The target is a predicted phosphoesterase from a Clostridiales bacterium.

Target sequence: MRILAIADEPSPRLWGELCRDALRDVDIILSAGDLPAKYLSFLTCFTDAPIIYVYGNHDDRYEKEPPEGCLCAEGTVVQIKGVRIFGLGGSVRYRPDGTHMYTEKEMSSRIASYRRMLRNTGGFDILLTHSPIRGFGDQEDMAHRGFQCFGPLLDTWRPAVMVHGHVHQAYTGSHFVRERNWNGIPVINASMAYEFDLPETPNKKEPNRRGVRFMEKASRF

Starting minibinder: MEIEKAALLIADVLIKLGYYGAKIRQFGDNYLISLIREDTKAHVVLRPSEDDPKKWKLKLIRQKKNKSLISTYEIPDVEDVEEMIEKVKEFLK

Nothing was measured in a lab: all structures were computed, and each effect was judged from how a prediction rated the interface.

Trial 1 made the swap Y73->W in the binder's fifth strand, where the tyrosine only grazed target F221. Computed binding stayed about level, and the swap was not kept. The tryptophan found no steady partner, so its larger ring probably had little to offer.

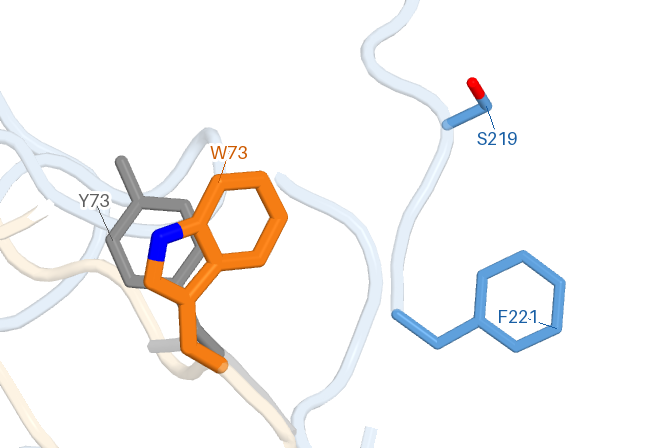
Y73->W near target S219 and F221, with the old side chain gray, the new one orange and target residues blue. Dashes in these pictures mark polar contacts in a single prediction; some don't hold up in repeat predictions, and the text doesn't count them.

Trial 2 tested F27->Y in the first strand, where the phenylalanine lay against target helix residues K38, S41, F42, C45 and F46. The swap was predicted to be tolerated, without a gain, and F27 stayed. Tyrosine lost K38 and S41 but kept F42, C45 and F46, and this nonpolar packing may have sufficed here.

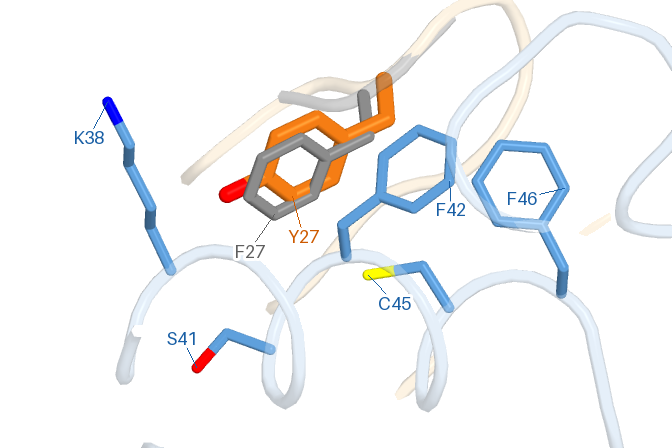
F27->Y with target K38, S41, F42, C45 and F46.

In trial 3, L32->F replaced a second-strand leucine that rested on target C45 and E68. The predicted effect was strongly negative. Phenylalanine reached the same partners, but binder F27 lost target F46, N30 its hydrogen bond to target R20, and R47 its salt bridge to target D48. The bulky ring may have unsettled its neighbors.

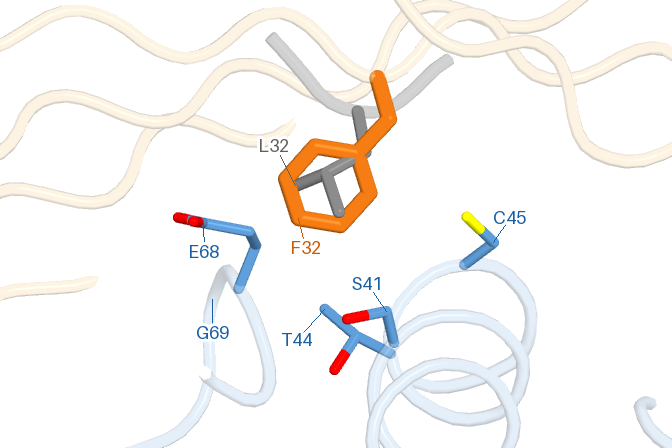
L32->F with target S41, T44, C45, E68 and G69.

Trial 4 paired Y73->L, at the strand position skimming target F221, with K87->W in the second helix, which had no steady target contact. Computed binding fell sharply. L73 met target A218, while W87 found no partner. The binder shifted, and its K59 lost hydrogen bonds to target T44 and packing on D48. That may explain the drop, though neither swap could be singled out.

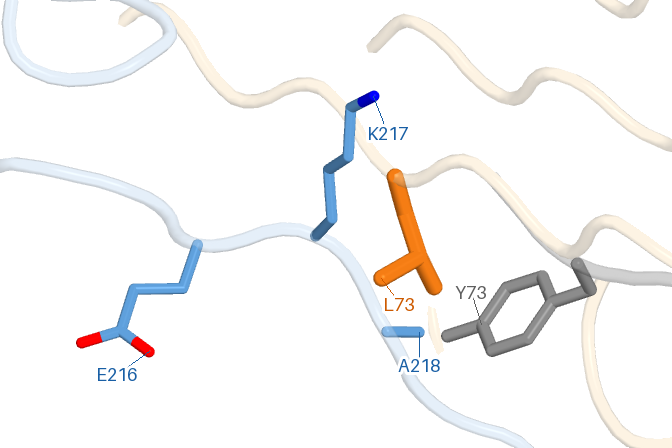
Y73->L near target E216, K217 and A218, with the old binder laid onto the new pose.

Trial 5 returned to the leucine on target C45 and E68 with L32->M. This design was predicted to bind much worse. Methionine kept both contacts, and binder I70 lost target I80, which hardly explains so large a fall. Since phenylalanine also did poorly, the site seemed to need leucine's branched shape as well as its hydrophobicity.

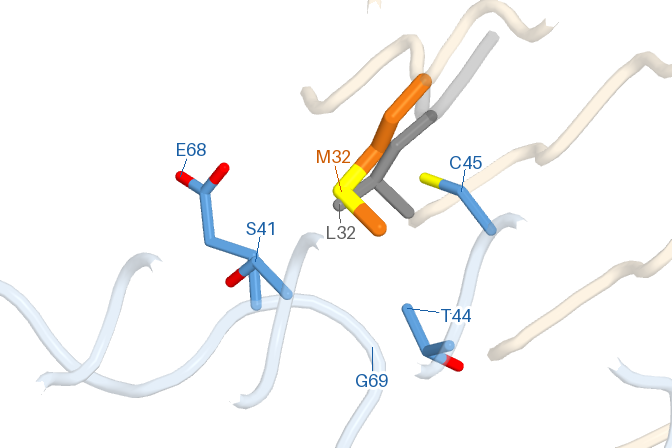
L32->M with target S41, T44, C45, E68 and G69.

Trial 6 combined F27->V, removing the ring on the target helix around F42, with Y73->I beside target F221. The calculation strongly disfavored the pair and could not place the binder reliably, so no new contacts could be read. Valine may be too small to cover the helix face, but the swaps were not tested separately.

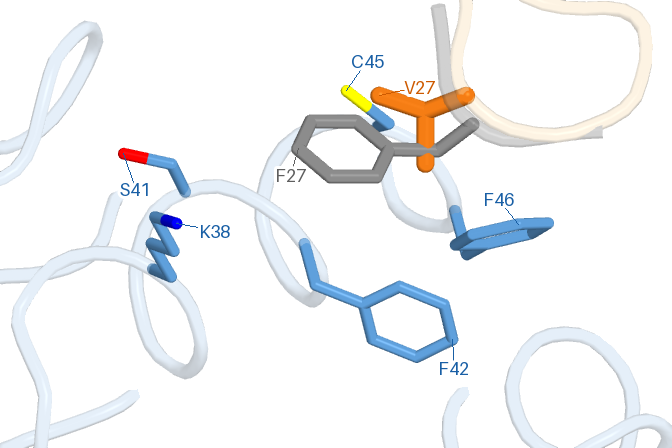
F27->V with target K38, S41, F42, C45 and F46.

Trial 7 introduced T72->I in the fifth strand, where threonine packed against target loop residue D48. The swap was predicted to be advantageous and was carried forward in the best design so far. Isoleucine still touched D48, and binder S68 gained contact with target L71. Isoleucine keeps threonine's strand-friendly branching while adding nonpolar surface, which may have improved the fit.

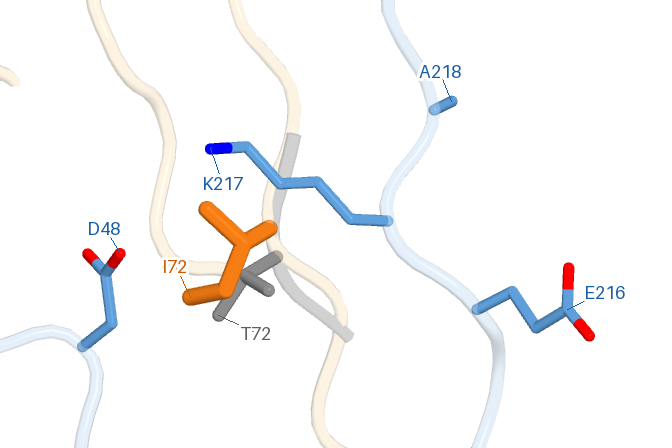
T72->I with target D48, E216, K217 and A218.

Trial 8 made S71->D next door, where the serine brushed target E216. Against the best design so far, computed binding went down steeply. The aspartate only grazed target M215, and the binder moved: its K59 lost hydrogen bonds to target T44 and the A49 backbone, while its E74 approached the like-charged target D48. Repulsion between the new acid and E216 may have prompted the move.

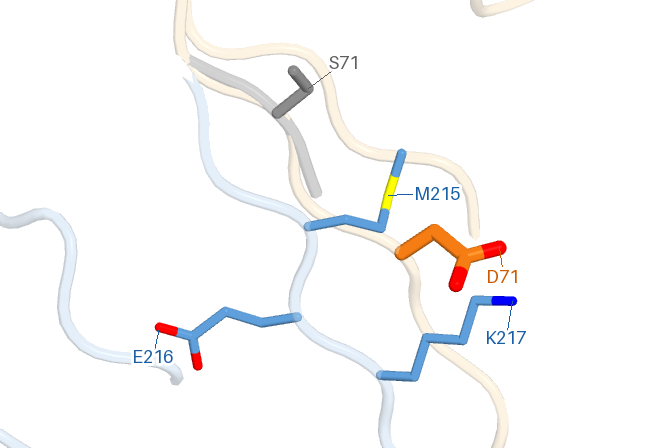
S71->D near target M215, E216 and K217, with the old binder laid onto the new pose.

In trial 9, F91->M changed a second-helix residue with no steady hold on the target. The predicted effect was negative. Methionine made no lasting contact either, yet the pose changed, and binder I70 traded target P50 and I80 for V78. Direct contacts did not explain this; the ring may have supported the binder's own fold.

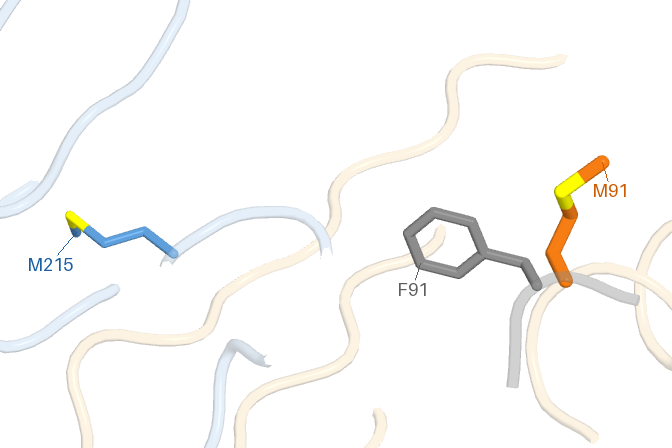
F91->M with target M215.

Trial 10 tried E74->H in the fifth strand, where glutamate lay against target F221. The calculation disfavored it. Histidine packed on target D48 in a shifted pose, while binder K57 lost its salt bridge to D48 and L32 lost target C45. Removing the negative charge was evidently not enough, and the ring may have fitted poorly.

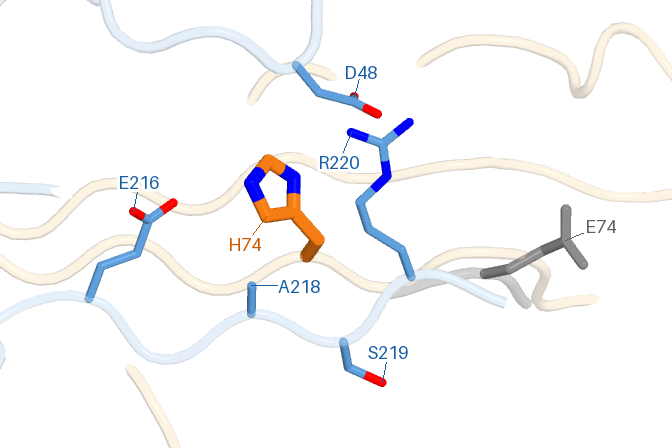
E74->H with target D48, E216, A218, S219 and R220, the old binder laid onto the new pose.

Trial 11 repeated F27->Y, now alongside I72, at the ring covering the target helix from K38 to F46. It was predicted to bind worse than the best design so far. Tyrosine lost K38, and binder K59 lost its packing on target D48, although N30 gained a hydrogen bond to the target C45 backbone. The hydroxyl apparently brought no benefit, and whether it was tolerated seemed to depend on the surrounding design.

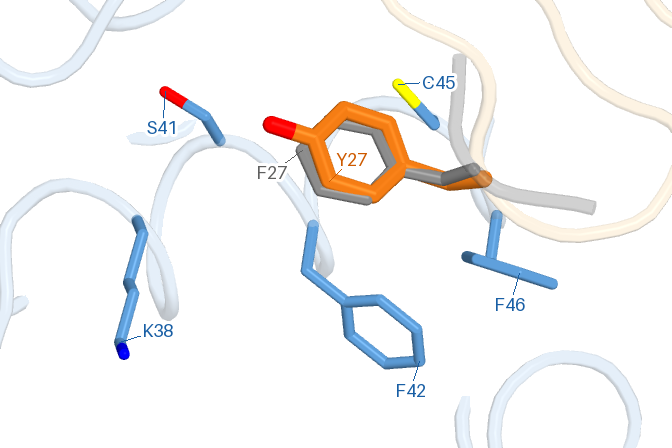
F27->Y with target K38, S41, F42, C45 and F46.

Trial 12 joined R25->Q, at a first-strand arginine lightly touching target K38 and S41, with L69->S, at a loop leucine without a steady partner. Computed binding went down. Q25 grazed the same residues plus target E68, and S69 grazed target M215. The salt bridge to E68 passed from binder K23 to K41, and binder F27 lost target K38. The cost could not be assigned to either swap.

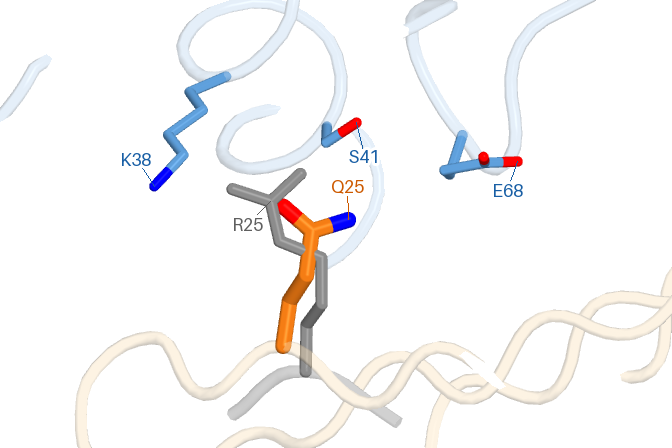
R25->Q with target K38, S41 and E68.

Trial 13 took L69->S, at that same loop leucine, with I70->M, where the fifth-strand isoleucine packed on target P50 and I80. Together they were predicted to be damaging. S69 skimmed target L71 and F214, and M70 turned to target C70, L71 and M215. Binder R47 and K57 both lost their salt bridges to target D48. Leaving the P50 and I80 patch may have hurt, but so might the serine.

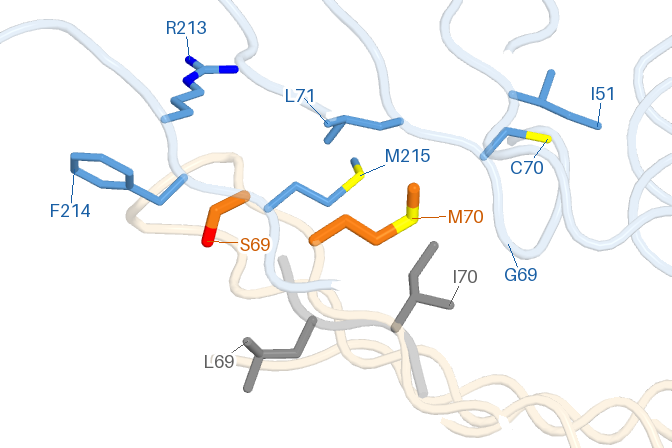
I70->M and L69->S near target I51, C70, L71, F214 and M215, with the old binder laid onto the new pose.

Trial 14 made two loop swaps, S68->N and L69->S; of the old residues, only S68 had a steady contact, with target L71. The design was predicted to bind worse. Neither new residue held the target, and the binder shifted, losing the K57 salt bridge to target D48 and a K59 hydrogen bond to target T44. Together the swaps may have reshaped the loop.

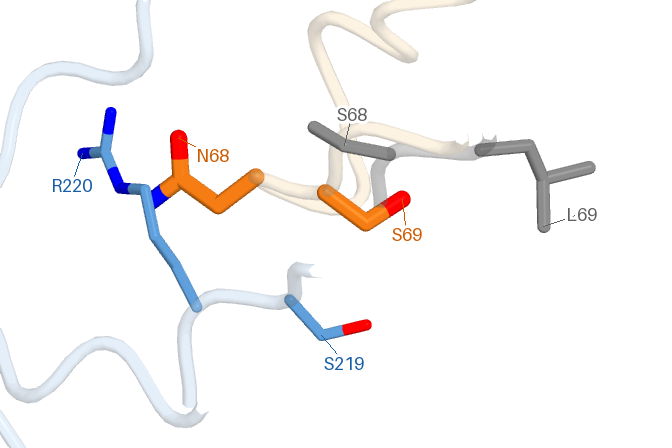
S68->N and L69->S near target S219 and R220, with the old binder laid onto the new pose.

Trial 15 isolated L69->S, at the leucine with no lasting target contact. The predicted effect was strongly negative. Serine barely reached target L71 and the pose shifted, costing binder F27 its contact with target S41 and K57 its bridge to target D48. Every design with S69 had scored worse, suggesting that leucine helped position the loop and the following strand.

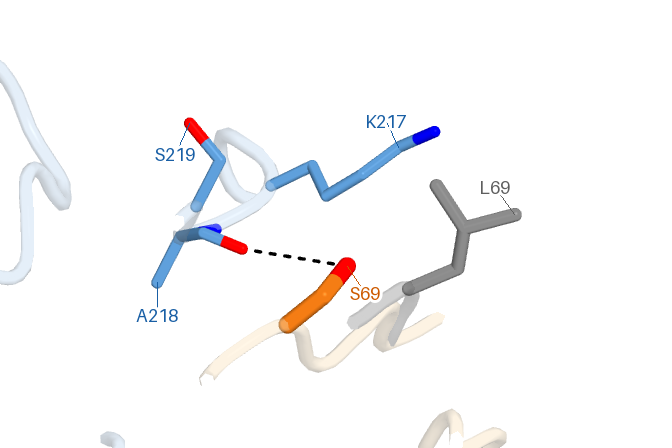
L69->S near target K217, A218 and S219, with the old binder laid onto the new pose.

Trial 16 combined Y73->E and E74->I in the fifth strand, where Y73 now had no steady partner and E74 lay on target F221. Computed binding went up, and both swaps were kept. E73 remained unengaged, while I74 packed on target D48. Binder I72 took over target P50 from I70, which gained target V78, and binder L32 gained target S41. A branched, uncharged residue may suit the spot beside D48 better than glutamate or histidine, though the credit belonged to the pair.

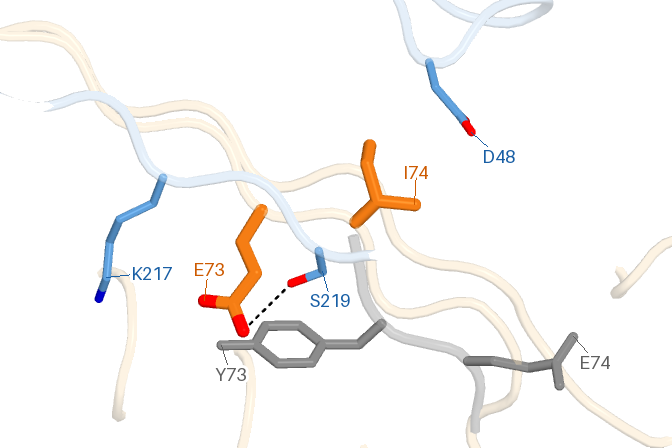
E74->I and Y73->E with target D48, K217 and S219.

That design was the best overall. It carried T72->I, Y73->E and E74->I, had a confidently modelled interface, and was predicted to bind far better than the start.

Final minibinder: MEIEKAALLIADVLIKLGYYGAKIRQFGDNYLISLIREDTKAHVVLRPSEDDPKKWKLKLIRQKKNKSLISIEIIPDVEDVEEMIEKVKEFLK

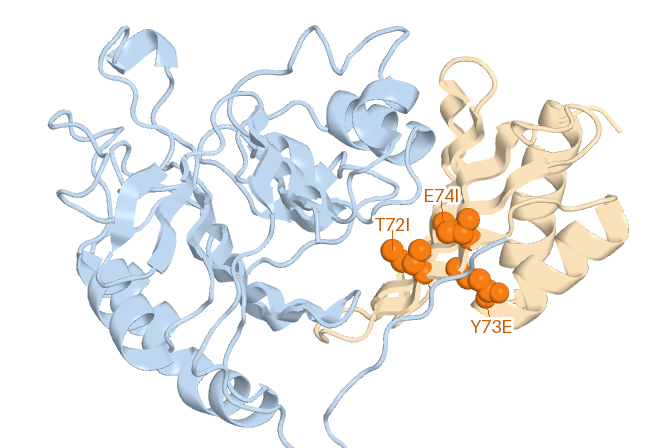
The final complex, target pale blue and binder pale orange, with side chains that differ from the start as orange spheres.

For this target, the predictions favor a binder sheet with nonpolar side chains against the target helix bearing F42, C45 and F46: phenylalanine at binder position 27 and leucine at 32. Along the fifth strand, they favor isoleucines at 70, 72 and 74 (the last tested only with E73), covering target L71, V78, I80, P50 and D48.

The favored design also held polar anchors that were never swapped. Binder R47 and K57 formed salt bridges with target D48, K23 paired with target E68, and N30 hydrogen-bonded to target R20. Binder K59 bonded to target T44 and the backbone of T47 and A49, while H43 and Q63 bonded to the target backbone at G69 and C72. Contacts around D48 were often lost in disfavored designs.

The predictions argue against phenylalanine or methionine at binder position 32, aspartate at 71 and histidine at 74, and give no reason to put tyrosine at 27. They also favor keeping binder L69 and F91, whose replacement lowered computed binding even though neither steadily touched the target.